# Substitutions in a nanobody against a PH domain-containing protein

The target is a PH domain-containing protein from Meloidogyne javanica.

Target sequence: MSSLIKEGFIQRYKAGFLISNKWKSNYVVLYSDSTLAFFNNRGDGRPVETIYLKNVVPYTCVGFMCDRMPVRRPSLPQGVAVQRLVGIGMDPQASKVHWILFPSEQIL

Starting nanobody, numbered sequentially along the chain: QVQLVESGGGLVQAGDSLRVSCAGSGFNFGNLDFGWFRQAPGKEREFVASISVFGSTEYADSVRGRFTISRDNAESMMYLQMNSLKPEDTAVYYCAAGLIIFSSATREESYHYWGQGTQVTVSS

Backbone model:
Amino acid sequence: MSSLIKEGFIQRYKAGFLISNKWKSNYVVLYSDSTLAFFNNRGDGRPVETIYLKNVVPYTCVGFMCDRMPVRRPSLPQGVAVQRLVGIGMDPQASKVHWILFPSEQIL
Amino acid sequence: QVQLVESGGGLVQAGDSLRVSCAGSGFNFGNLDFGWFRQAPGKEREFVASISVFGSTEYADSVRGRFTISRDNAESMMYLQMNSLKPEDTAVYYCAAGLIIFSSATREESYHYWGQGTQVTVSS
């Protein structure tokens, strides 16, 4: 049975031709079944993205290890420590990566 | 497929030292955080120690100062050096791997892969 483990605000990287701001606030919820759900706003009924972490842990890099990924990491905002960065690769080739900045180097 | 295999458990006397090891395969060892948990008969599994991708360590109060966690990324090994062992340390010791940044170092939910466990028995 799935239960809420942790939740909070993070910044998620948004890349695109029409997007001028690269880092956007999302509300994230981690469930006990390893589901990580992303919402545009706290209280939204439907996530904009859902990731089953257990399947992608081998392709995920934290902090300076993000420079080891097969794709180039995004530029960080001014003054942001790289330890706050997580790259969740969705496959071994990192053909899709969810880039997340945590509010601190340790936890949500 | 990710595998974690513990070894080095055994029967020792109170006051002895013992080192248990965790060998990882099927993943980039340097990308993950690691932890040791233990479960004594009739008790819940409890946190013992963790070591992050950055090398930061955390210990349960019951083992702080006696146990030392370490990792050797080049050899894909994690270790728990257990000194001044007490009968209360008797348990099955499990190594675990995951990403603690999403939750915490002490919560089982941060760890996505688990070994089979190795028995440590400390006689009085």
């Amino acid at each position: 049975m799935s239960s809420l483990i942790k939740e909070g605000f993070i910044q998620r990287y948004k890349a695109g031709f029409l997007i001028s701001n690269k880092w956007k606030s999302n509300y994230v919820v981690l469930y006990s079944d390893s589901t990580l759900a992303f919402f545009n706003n706290r209280g939204d009924g439907r996530p904009v993205e859902t990731i089953y972490l257990k399947n992608v842990v081998p392709y995920t890099c934290v902090g300076f290890m993000c420079d080891r990924m097969p794709v180039r990491r995004p530029s960080l905002p001014q003054g942001v420590a790289v330890q706050r960065l997580v790259g969740i690769g969705m496959d071994p080739q990192a053909s899709k990566v969810h880039w997340i900045l945590f509010p601190s180097e340790q936890i949500l | 497929q990710v595998q974690l295999v513990e070894s080095g458990g055994g029967l020792v006397q109170a006051g002895d030292s013992l080192r248990v090891s965790c060998a990882g395969s099927g993943f980039n060892f340097g990308n993950l955080d690691f932890g040791w948990f233990r479960q004594a008969p009739g008790k819940e599994r409890e946190f013992v120690a963790s070591i992050s991708v950055f090398g930061s360590t955390e210990y349960a109060d019951s083992v702080r100062g006696r146990f030392t966690i370490s990792r050797d990324n080049a050899e894909s090994m994690m270790y728990l050096q257990m000194n001044s062992l007490k009968p209360e340390d008797t348990a099955v010791y499990y190594c675990a791997a995951g990403l603690i940044i999403f939750s915490s170092a002490t919560r089982e939910e941060s760890y996505h892969y688990w070994g089979q466990g190795t028995q440590v028995t400390v006689s009085s």

Every structure and change in binding here comes from computation, not measurement.

## Round 1: F102→H and S103→I

If F102→H and S103→I are introduced into CDR3, the predicted verdict for binding is severe impairment. Binder F102 originally sits among target L36, L53, I88 and F102, a hydrophobic patch that may suit polar histidine poorly. The variant cannot be placed reliably, and the starting design remains the reference.

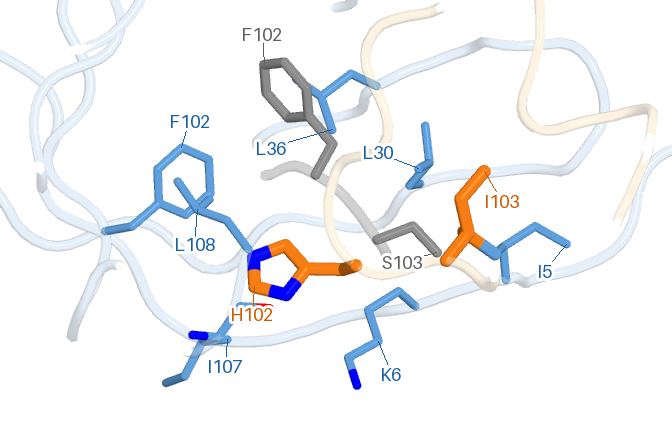
F102→H and S103→I near target I5, L36 and F102, with old side chains gray, new ones orange and target residues blue. Each close-up shows one of several predicted models, with close polar atoms joined by dashes; a bond that most other predictions lack is treated as absent in the text.

## Round 2: N31→D and I101→L

Looking at N31→D with I101→L, the computed binding verdict is strongly unfavorable. In the reference, binder N31 only grazes the target, while I101 meets target V62, V86 and F102. Added charge or altered branching could be responsible, but there is no dependable pose to consult.

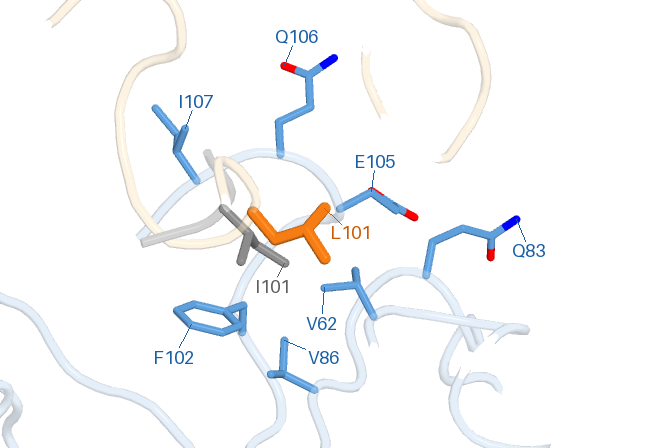
I101→L, overlaid on the reference pose, near target V62, V86 and F102.

## Round 3: R107→S and E109→Y

The prediction labels R107→S with E109→Y affinity-enhancing. Both original CDR3 residues lie against target I5. Serine largely withdraws, while tyrosine keeps that contact and reaches target S32. An aromatic ring plausibly covers isoleucine better than charged side chains do, although neither substitution is tested alone. Both enter the reference.

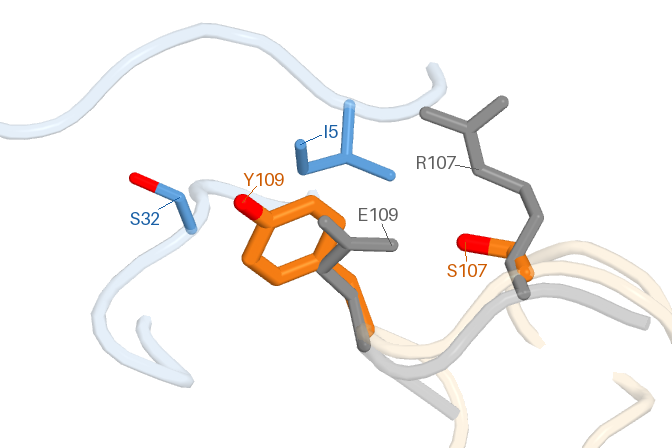
E109→Y and R107→S beside target I5 and S32.

## Round 4: F102→M and H112→N

For binding to the target, F102→M with H112→N is predicted to be very harmful. Reference H112 hydrogen-bonds to target S34 and touches target L53, K54 and V57. Removing both this ring and binder F102's probably costs packing, though the variant's placement is uncertain.

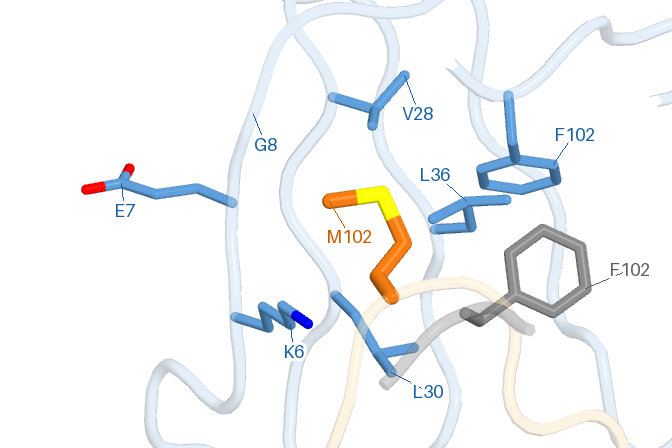
F102→M near target L30, L36 and F102.

## Round 5: I101→T and Y109→W

What I101→T and Y109→W do to modelled binding is weaken it greatly. Threonine would bring a hydroxyl toward hydrophobic target V86 and F102, and tryptophan may be too bulky beside target I5 and S32. Without a trustworthy pose, both ideas remain conjecture.

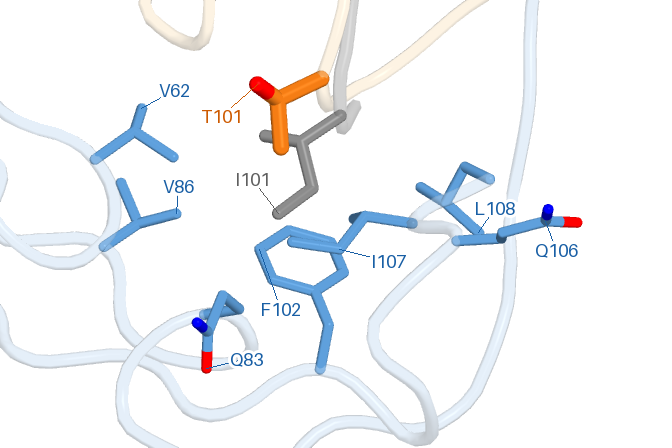
I101→T near target V62, V86 and F102.

## Round 6: G30→V and F102→W

On this prediction, G30→V and F102→W would make binding much weaker. Valine in CDR1 turns a glancing contact with target M65 into a firmer one. Tryptophan keeps phenylalanine's partners and adds target V86 and I100. These gains do not explain the outcome, though crowding or strain at the former glycine might.

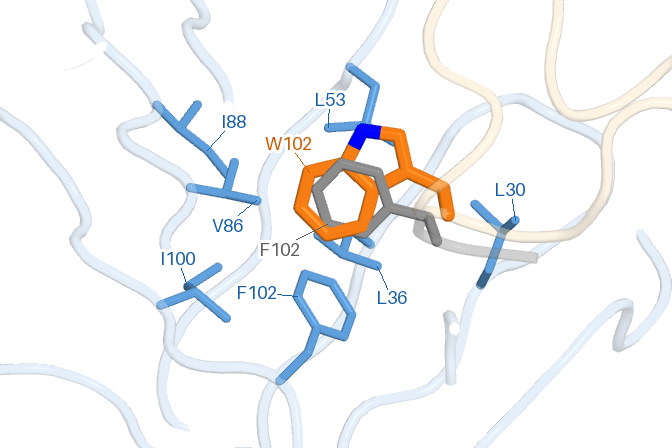
F102→W among target L36, L53, V86, I88, I100 and F102.

## Round 7: F27→L and I100→Y

If F27→L and I100→Y are introduced, the expected verdict is impaired binding. Binder position 27 loses target P58, and binder L32 loses target V57, while position 100 makes no lasting contact before or after. New hydrogen bonds, from binder N28 to target P58 and binder S103 to target K6, apparently fail to compensate.

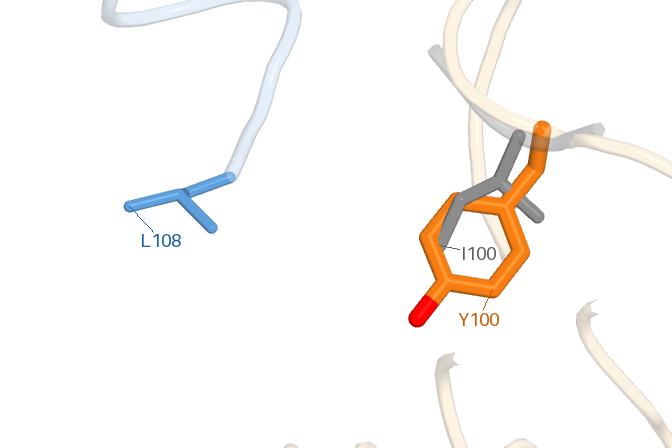
I100→Y with target L108.

## Round 8: I100→F and Y109→E

Looking at I100→F with Y109→E, the predicted binding verdict is highly unfavorable. Binder position 100 still has no stable partner. Glutamate keeps target I5 but loses S32, and binder H112 loses its packing against target S34. This supports a role for the tyrosine, although I100→F could also disturb the loop.

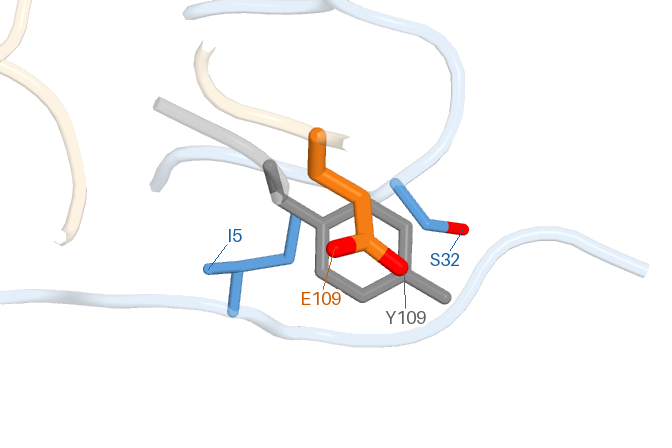
Y109→E beside target I5 and S32.

## Round 9: F27→W and S107→M

The prediction labels F27→W with S107→M sharply affinity-reducing. Reference F27 rests against target P58, and binder S107 just brushes target I5. The larger replacements may not fit, but the model offers no reliable arrangement to confirm this.

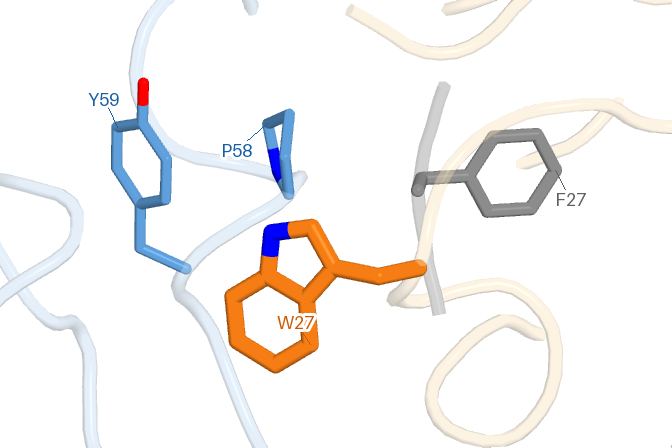
F27→W, overlaid on the reference pose, near target P58 and Y59.

## Round 10: S104→G and H112→F

For binding to the target, S104→G with H112→F is predicted to be beneficial. Phenylalanine gives up histidine's hydrogen bond but still lies against target S34, L53, K54 and V57, a partly hydrophobic surface that may prefer a nonpolar ring. Glycine drops a faint contact with target I107, and binder F102 loses target I88. The contacts alone do not settle the cause, and both substitutions join the reference.

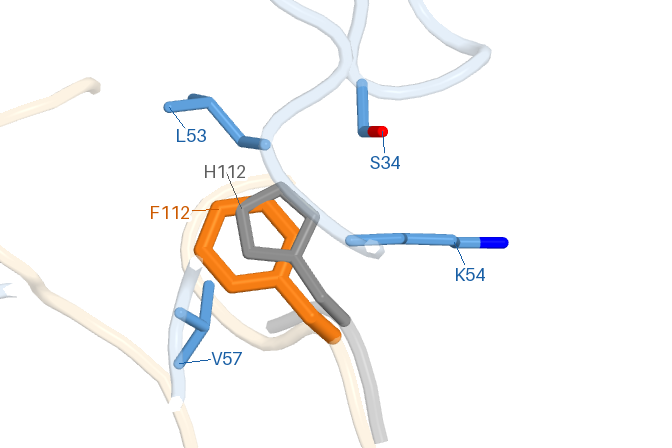
H112→F against target S34, L53, K54 and V57.

## Round 11: Y109→F and F112→I

What Y109→F and F112→I do to computed binding is weaken it. Binder F109 retains target I5 and S32, whereas I112 keeps target K54 and V57 but loses S34 and L53. Isoleucine's shorter reach is the likelier cause, though the missing tyrosine hydroxyl may matter too.

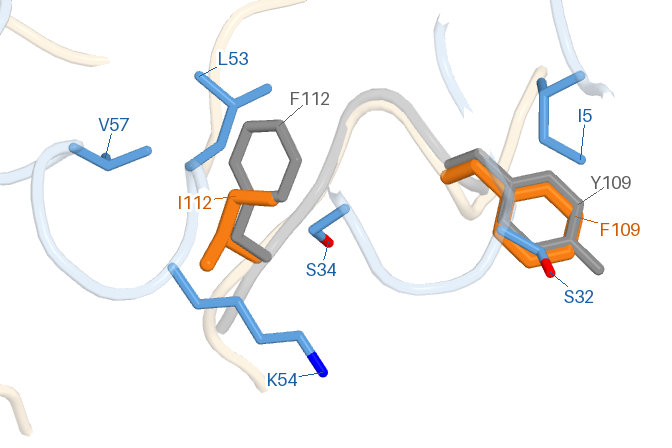
F112→I and Y109→F with target I5, S32, S34, L53, K54 and V57.

## Round 12: Y109→D and F112→T

On this prediction, Y109→D and F112→T would make binding far weaker. Aspartate loses target S32, and threonine loses target S34 and L53. Small polar side chains seem unable to cover what the rings did, even with binder L99 gaining target V57.

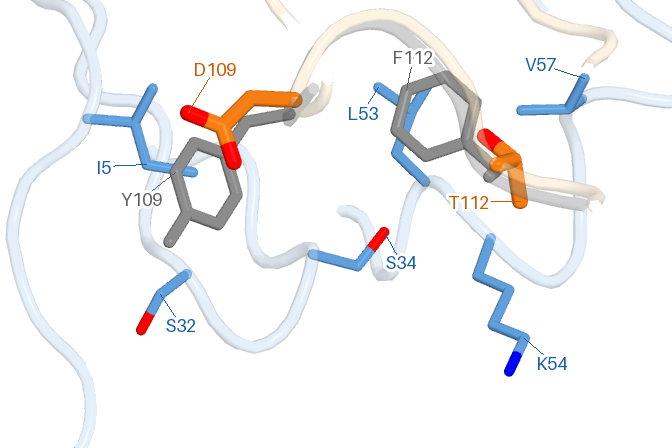
F112→T and Y109→D with target I5, S32, S34, L53, K54 and V57.

## Round 13: Y109→V and Y113→F

If Y109→V and Y113→F are introduced, the modelled verdict for binding is major impairment. Valine keeps target I5 but not S32. Phenylalanine lies against target K54 and V57, but lacks the hydroxyl that bonded to the K54 backbone. Either loss may outweigh a new backbone hydrogen bond between binder I101 and target I107.

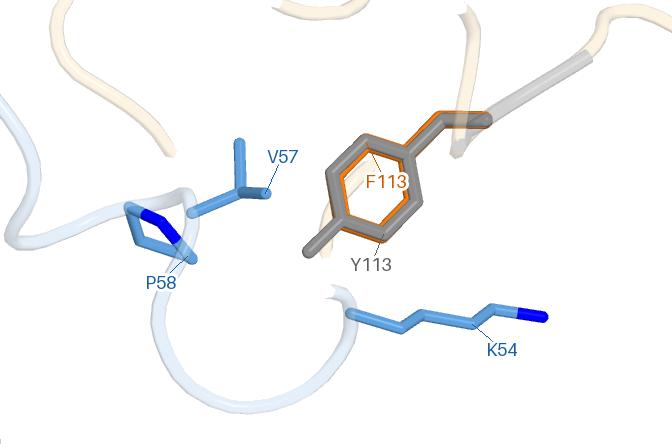
Y113→F near target K54, V57 and P58.

## Round 14: F54→D and S103→F

Looking at F54→D with S103→F, the expected binding verdict is strongly unfavorable. In CDR2, F54 covers target V62, F64 and Q83, and aspartate lets go of them. Binder F103 presses against target I5, K6 and L30, which serine only skimmed, and binder V53 gains target M65. Trading a well-packed ring for a charge probably outweighs these gains.

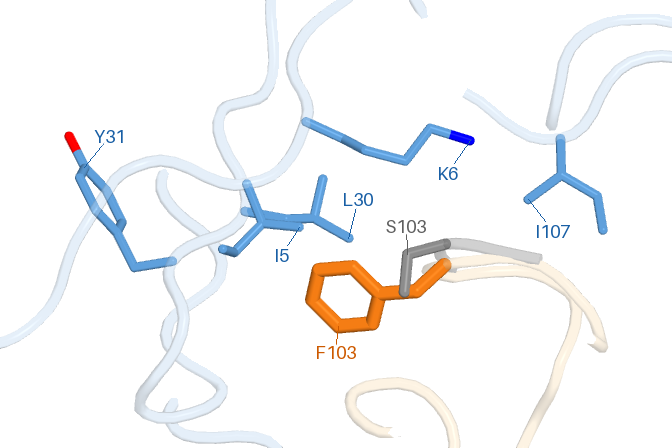
S103→F beside target I5, K6 and L30.

## Round 15: L32→Q and I101→M

The prediction labels L32→Q with I101→M affinity-reducing. Glutamine loosens leucine's contact with target V57. Methionine keeps target V86 and F102, adds R84 and E105, and forms a backbone hydrogen bond with target I107. Lost hydrophobic packing in CDR1, or methionine's flexibility, may offset the additions.

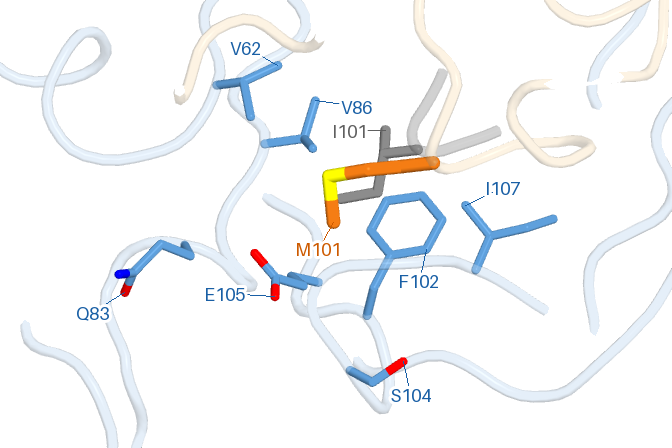
I101→M near target V86, F102, E105 and I107.

## Round 16: L32→S and F112→Y

For binding to the target, L32→S with F112→Y is predicted to be harmful. Serine loses target V57, tyrosine loses target L53, and binder Y113 no longer hydrogen-bonds to target K54. Binder N31 gains a hydrogen bond to target T60 and binder L99 reaches target V57, but the more polar replacements appear to fit this surface less well.

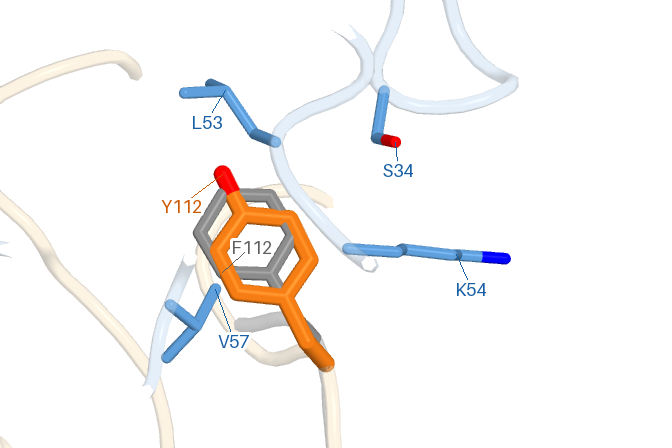
F112→Y near target S34, L53, K54 and V57.

## Round 17: N31→A and G104→S

What N31→A and G104→S do to predicted binding is strengthen it. Asparagine grazes target T60, C61 and M65, alanine grazes only M65, and the restored serine has no persistent partner. Elsewhere, binder F102 regains target I88 and the binder S103 backbone hydrogen-bonds to target K6, while binder Y113 loses its bond to target K54. The benefit may therefore be indirect, through loop positioning. Both substitutions are kept.

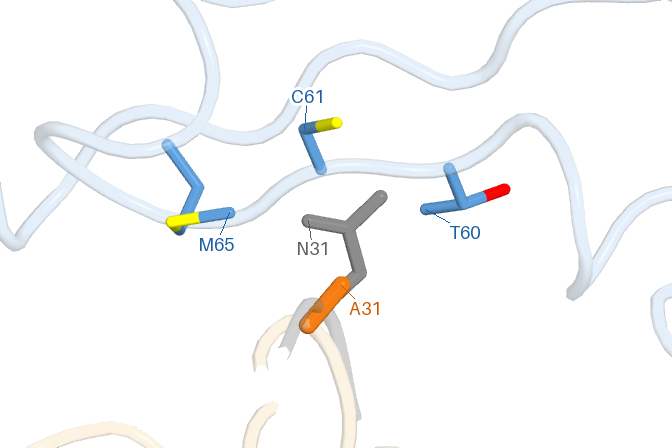
N31→A near target T60, C61 and M65.

## The resulting design

The best design comes from round 17. It differs from the start by N31→A, R107→S, E109→Y and H112→F, and is predicted to bind far better, with a confidently modelled interface.

Final sequence: QVQLVESGGGLVQAGDSLRVSCAGSGFNFGALDFGWFRQAPGKEREFVASISVFGSTEYADSVRGRFTISRDNAESMMYLQMNSLKPEDTAVYYCAAGLIIFSSATSEYSYFYWGQGTQVTVSS

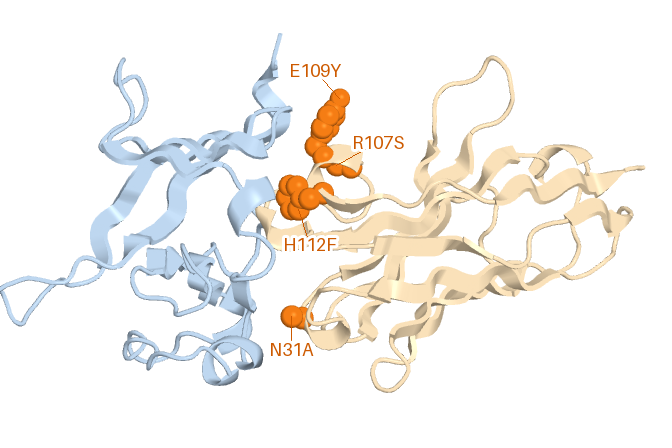
The whole final complex, with the target pale blue, the binder pale orange and side chains that differ from the start as orange spheres.

## What this target wants from a binder

The predictions favor a largely hydrophobic interface led by CDR3. Binder F102 sits among target L36, L53, V86, I88 and F102, while binder I101 meets target V62, V86, F102 and I107. Every variant replacing either residue fares worse, even when it adds contacts. From CDR2, F54 supplies a ring against target V62, G63, F64 and Q83.

The favored binder also has tyrosine at 109, over target I5 and S32, and phenylalanine at 112, over target S34, L53 and V57. Binder L99 and Y113 add packing against target T60 and V57 respectively, and the binder S103 backbone bonds to target K6. Small residues suffice at binder positions 31 and 107.

The predictions argue against small or charged replacements for the interface rings, and against simply adding bulk: no variant introducing tryptophan improves on its reference. Because the substitutions come in pairs, these preferences at individual positions remain inferences.